# Designing a minibinder for Ezakiella dephospho-CoA kinase

This site on dephospho-CoA kinase from Ezakiella poses a mixed chemical problem. Aromatic and aliphatic side chains lie among acidic and basic ones on a largely helical surface, so a binder must cover greasy patches while accommodating the charges beside them. All structures and binding effects described here come from a structure prediction model, not from laboratory measurement.

Target sequence, possibly one domain of the protein: MKPKKIVITGKIGSGKSSFINILKDKGQFELRSADDDAKEIISNNINEIQEITNRICGEGINYREVFFKNKELKREIEDLVYHKLYNFYASIESDKDIFFEIPLYFESIEIANKCGFIPDEVIYINVNKDIRYKRLKDSRKMTDQDIIDRDKYFVSDEFARENAHTIIDNNESLERFQERIIEYLDKKYKILN

Starting binder, 63 residues: NEPFPSFLSIDGLIYALFYGLLESDLSDEQIRRIFENAREFLGPADARELDRAFEEVMEARRR

Computed backbone of the complex, before any changes:
Amino acid sequence: MKPKKIVITGKIGSGKSSFINILKDKGQFELRSADDDAKEIISNNINEIQEITNRICGEGINYREVFFKNKELKREIEDLVYHKLYNFYASIESDKDIFFEIPLYFESIEIANKCGFIPDEVIYINVNKDIRYKRLKDSRKMTDQDIIDRDKYFVSDEFARENAHTIIDNNESLERFQERIIEYLDKKYKILN
Amino acid sequence: NEPFPSFLSIDGLIYALFYGLLESDLSDEQIRRIFENAREFLGPADARELDRAFEEVMEARRR
């Protein structure tokens, strides 16, 4: 009856893009990418970001030059972006169910809650560490250390599985993963042809 | 910072930080400096993605 807001989350290499592609093919859902929406937020808030940069790093210094160097600046810009992101997501009205791809949802959930973004469902894409590492090494030429460095930012699989509403495993073939996604959609949503 | 998230994913971060550089009024030297500064703080896989983005921007601007 009322359109739902659904979060898809999972670690790097878990298969979120495959899920999003199936949703695109159905054509009946609104899709949001947190990465893409963050880009728009930064683009629309350059003056505020530059003001923060001036305060922390000195007048006239472009935030792009110092973002990776200054931990306080990075934190402040990220905080601004997450607050604007979740305020936006909480305010969206749609006549369609909306799927939000948010890789770091559990890691940012306190901001989401403060902004009033309370999704109807959180889907965790669950993949064993060894399988995910192999996929990332094969597809992106990442080293073990590259993946370890990025994994530091994610909650544990155990925490995510205990706190997600739905868990979809991606430990087998791509075809089996796609079948699980279709089964989930058929069970939970009226798929219109 | 840890466990509080950094920007969502490195691909998204690269796009968000460097969006609009093609049409900017920054000099080629300023753009190069921005990419070099960022590169110093990235691991090998992320640096490769950044280097690819840099090459695309500079190639487009040579026209």

Each design is compared with the working design, the best so far. Substitutions are always in the binder.

## 1. Positions 12 and 45

What happens with G12->Y and A45->R? The design is predicted to bind more weakly. Originally, G12 in helix 1 grazes target D35, and A45 in helix 3 rests against target M142 and D146. With both enlarged, the model cannot place the binder reliably. Crowding is plausible, but either substitution could be responsible, and neither is kept.

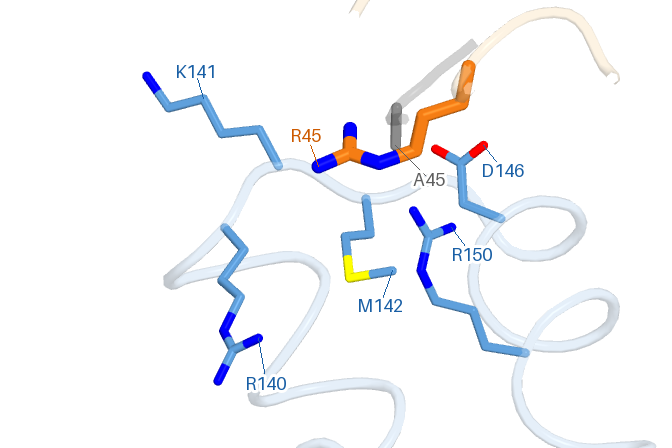
A45->R near target M142, D146 and R150, with the old side chain gray, the new one orange and target residues blue. In every panel, a dashed line is a polar contact in that particular model; some don't hold up in repeat predictions, and the text doesn't count them.

## 2. Position 45

How does A45->Y fare alone? Predicted binding is about the same. Tyrosine keeps alanine's contacts, reaches target R140 and R150, and adds a backbone hydrogen bond with D146. There is evidently room for a ring, but the extra contact brings no clear benefit, so A45 stays.

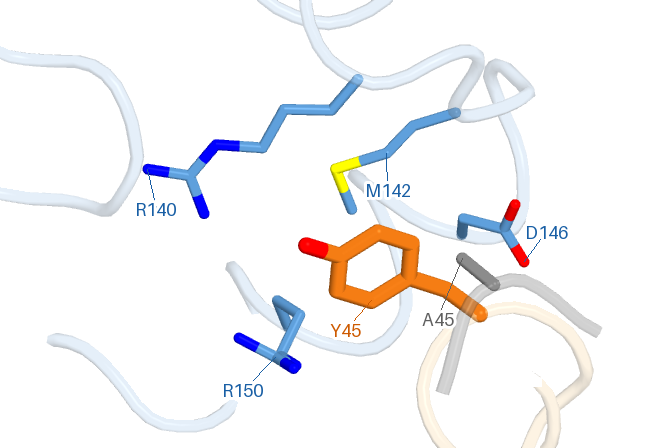
A45->Y with target R140, M142, D146 and R150.

## 3. Position 41

What does F41->L do? Weaker binding is predicted. F41, in helix 2, lies against target F68 and K69, whereas the leucine version has no dependable modelled placement. A broad ring probably covers the aromatic neighbor and lysine's hydrocarbon stem better than leucine can. F41 is retained.

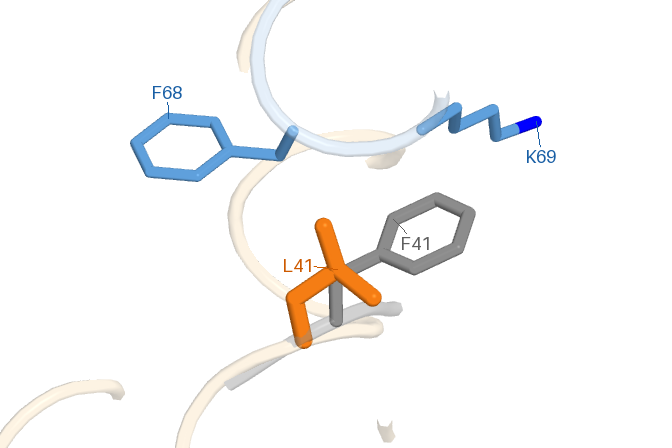
F41->L beside target F68 and K69.

## 4. Positions 12 and 42

What follows from G12->K with L42->K? The model expects this pair to bind more weakly, and its docking becomes uncertain. Lysine at 12 could in principle pair with target D35, but the other lysine replaces a loop leucine that touches target F68. Putting charge on that greasy contact may be costly, though the effects cannot be separated. Both are dropped.

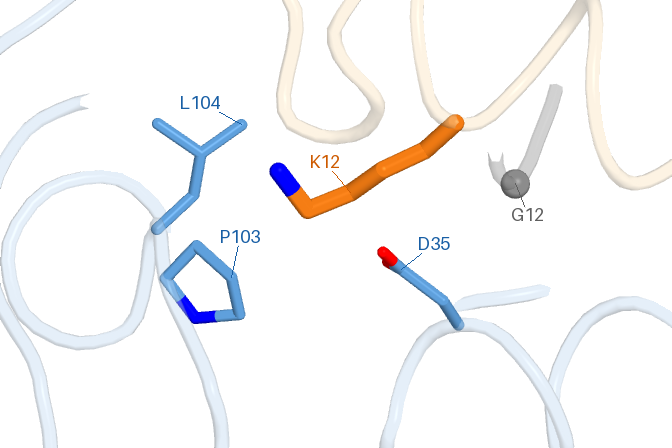
G12->K near target D35, P103 and L104.

## 5. Position 12

What about G12->V? This design is predicted to bind much more tightly. Where glycine only brushes target D35, valine nestles against D35, A38 and K39, suggesting that a compact hydrophobic group fills a gap. Nearby contacts shift too: binder A16 gains a backbone hydrogen bond with target Y63, while binder L17 leaves Y63 and F67 to lean on R64. V12 enters the working design.

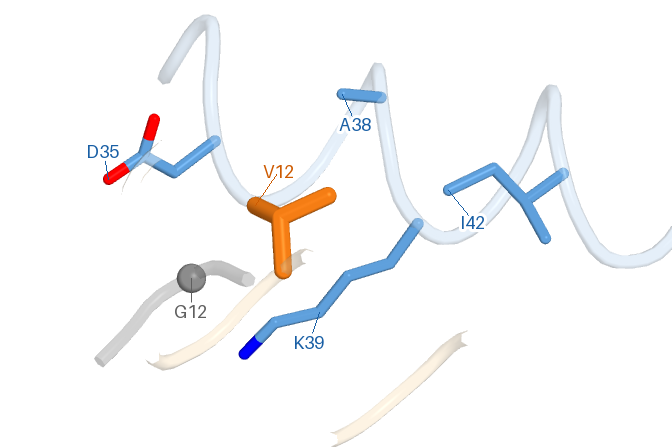
G12->V among target D35, A38, K39 and I42.

## 6. Positions 8 and 16

How do L8->F and A16->L perform together? Predicted binding tightens. In the N-terminal loop, F8 keeps leucine's contacts with target E78, V81 and Y82 and extends to F67 and I77. In helix 1, L16 still touches target I42 and hydrogen-bonds with Y63 through the backbone, but now also packs against Y63 and F67. Both plausibly bury more hydrophobic surface, and they are carried forward with shared credit.

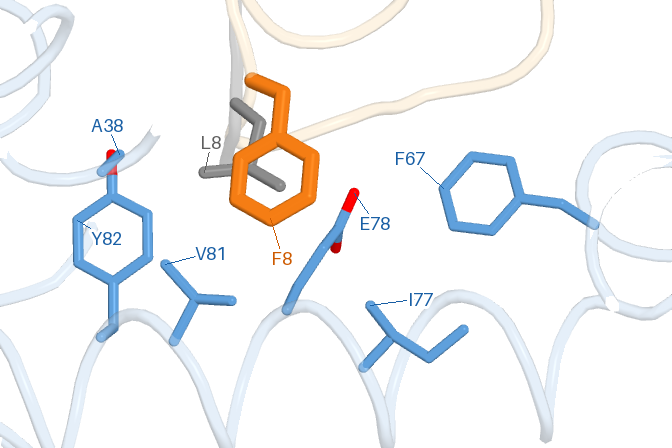
L8->F with target F67, I77, E78, V81 and Y82.

## 7. Positions 9 and 37

What comes of S9->N and N37->Q? There is little change in predicted binding. Asparagine preserves the loop serine's hydrogen bond to target D35, and glutamine in helix 2 still meets target K69. These polar replacements seem to do the same jobs, although binder D11 moves near the like-charged D35. Neither is adopted.

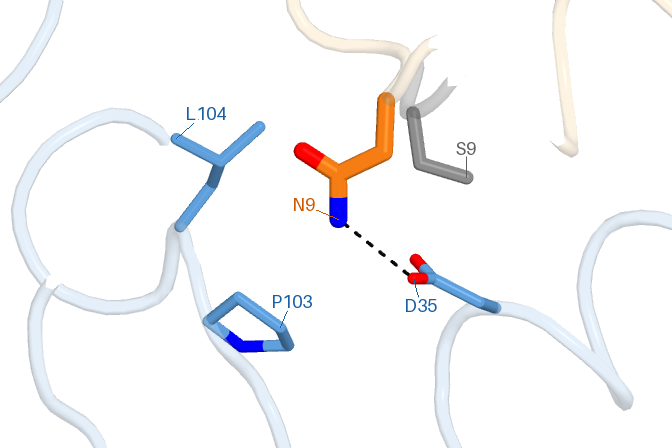
S9->N near target D35, P103 and L104.

## 8. Positions 9 and 13

What is the effect of S9->A with L13->R? The design is predicted to bind far more weakly. Alanine cannot make serine's hydrogen bond to target D35. In helix 1, L13 spans target F67 and F68, while arginine touches only F68 and brings charge to an aromatic patch. Either could hurt, and a new salt bridge between binder R48 and target D146 does not compensate. Both substitutions are discarded.

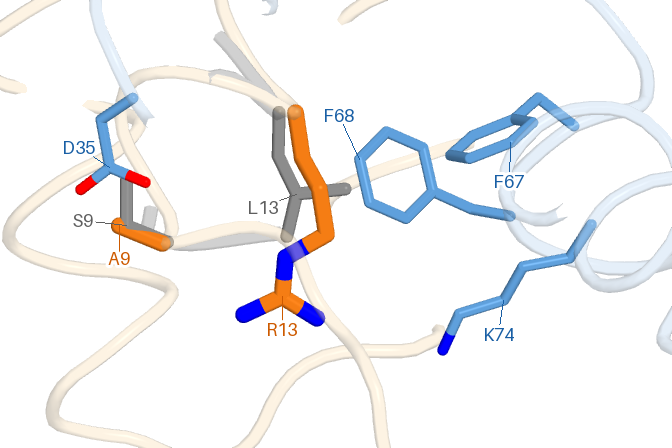
L13->R and S9->A with target D35, F67, F68 and K74.

## 9. Positions 13 and 38

How does the binder take L13->F and A38->I? Much weaker binding is expected. F13 touches target F67 but loses F68, which helix 2 residue 38 contacts before and after. Binder P5 loses its backbone hydrogen bond with target K74, and binder N37 leaves target K69. The added bulk may disturb a close fit, though neither substitution is isolated. The working design stands.

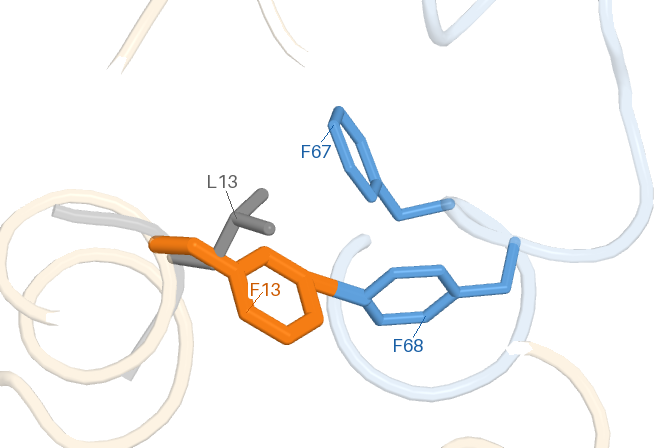
L13->F beside target F67 and F68.

## 10. Positions 10 and 19

Where do I10->L and Y19->S lead? The pair is predicted to bind more weakly. Helix 1 residue 10 scarcely reaches target R150 in either form. In the following loop, S19 keeps the backbone hydrogen bond with target R64 but gives up tyrosine's packing on S43 and I46. That lost coverage is the likelier cause, and the pair is set aside.

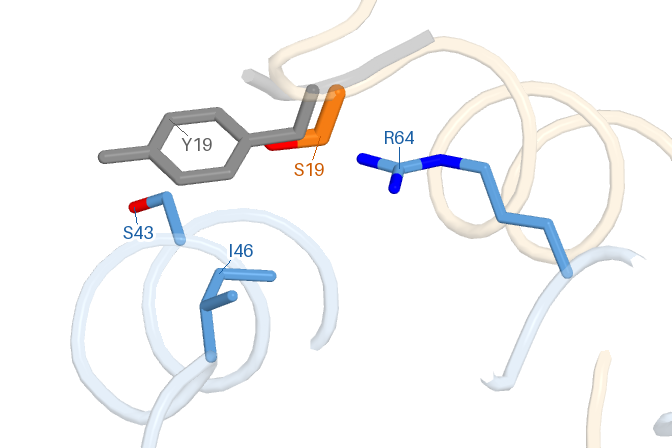
Y19->S with target S43, I46 and R64.

## 11. Positions 6 and 19

What results from S6->G and Y19->E? Binding is essentially unchanged in the model. Glycine loses the loop serine's hydrogen bond to target E78. Glutamate retains tyrosine's contacts with target S43, I46 and R64 and adds a hydrogen bond to S43. Reach may therefore matter more than aromaticity at 19, although gains and losses could be cancelling. Neither substitution is kept.

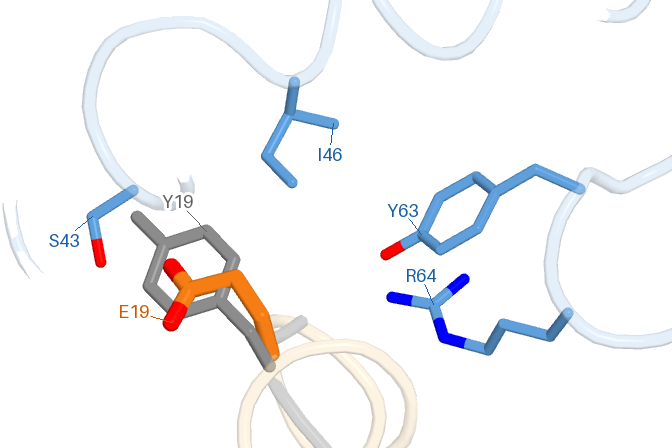
Y19->E with target S43, I46, Y63 and R64.

## 12. Positions 26 and 48

What do L26->I and R48->N bring? Predicted binding holds roughly steady. Loop residue 26 remains at the fringe of target N62. In helix 3, asparagine loses arginine's hydrogen bonds to the backbone of target R140 and K141. Those bonds may be dispensable, or offset by new ones from binder Q30 and N37 to target E65. The working design is unchanged.

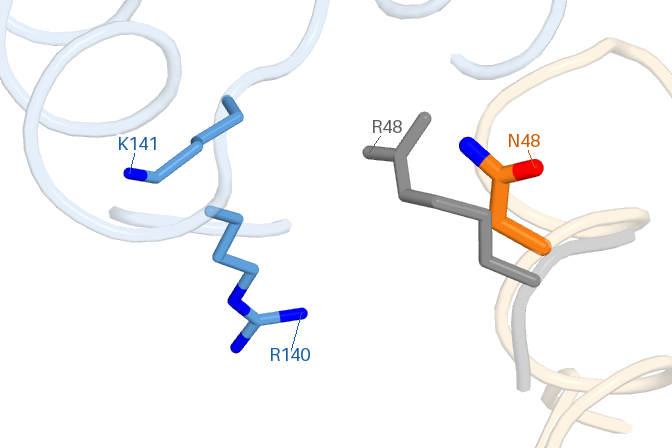
R48->N near target R140 and K141.

## 13. Positions 7 and 15

How do F7->L and Y15->H compare? This design is predicted to bind more tightly. Loop residue 7 keeps its backbone hydrogen bonds with target E78 and Y82, trading packing on L104 for E78. In helix 1, histidine still lies against target K39 and I42, and now hydrogen-bonds to S43 and the K39 backbone. The smaller polar ring may suit this edge better, but its contribution is not isolated. Both are adopted.

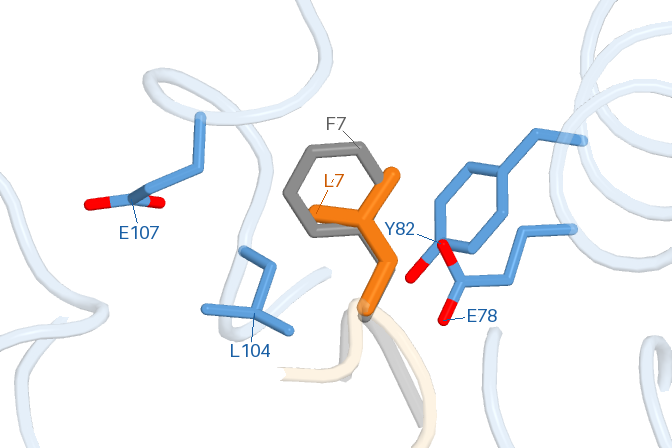
F7->L with target E78, Y82, L104 and E107.

## 14. Positions 5 and 21

What happens with the loop substitutions P5->H and L21->I? Tighter binding is predicted. H5 repeats proline's contact with target Y153 and its backbone hydrogen bond with K74, while I21 has less contact with target R64 than leucine does. Binder N37 gains a hydrogen bond to the backbone of target E65, but the contacts offer no clear explanation. Both join the working design.

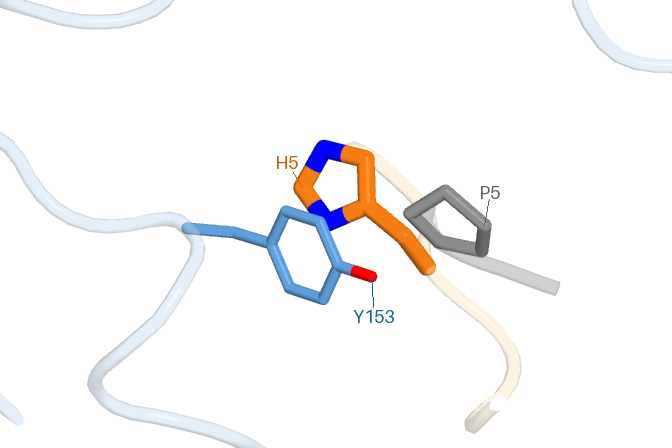
P5->H beside target Y153.

## 15. Positions 7 and 26

What do L7->K and L26->T do? The model sees no appreciable difference in binding. Lysine preserves leucine's packing and backbone hydrogen bonds and adds a salt bridge to target D79, while T26 loses a marginal contact with target N62 and R64. Water competes for exposed charges, which may explain why the bridge brings no evident gain. Neither is retained.

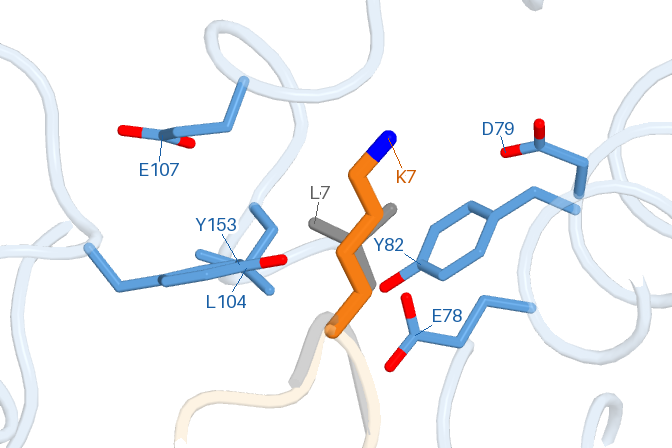
L7->K with target E78, D79, Y82 and L104.

## The resulting binder

Design 14 is the best overall, carrying P5->H, F7->L, L8->F, G12->V, Y15->H, A16->L and L21->I. It is predicted to bind much more tightly than the starting binder, with a confidently modelled interface.

Final sequence: NEPFHSLFSIDVLIHLLFYGILESDLSDEQIRRIFENAREFLGPADARELDRAFEEVMEARRR

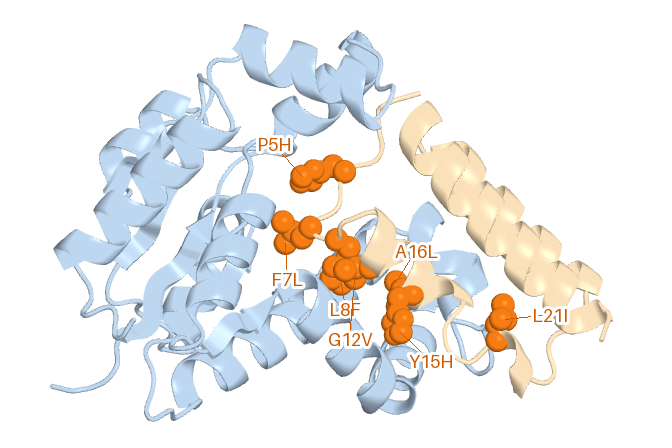
The final complex, with the target pale blue, the binder pale orange and side chains that differ from the start as orange spheres.

## What this target wants

The predictions favor well-fitted hydrophobic coverage around target F67 and F68. On the binder, that means phenylalanine at 8 and 41, leucine at 13, 16 and 17, and a small alanine at 38. Valine at 12, against target D35 and A38, gives the clearest individual gain.

Around this core, they favor a hydrogen-bonding side chain at binder position 9 for target D35, histidine at 15 for target K39 and S43, and enough length at 19 to reach target I46. Binder position 7 holds target E78 and Y82 through backbone hydrogen bonds and tolerates varied side chains, while 26, 45 and 48 also appear permissive.

The predictions argue against replacing the ring at 41 with leucine. Less certainly, because these substitutions come in pairs, they discourage long or bulky residues at 12, charge at 13 or 42, added bulk at 13 and 38, alanine at 9 and serine at 19.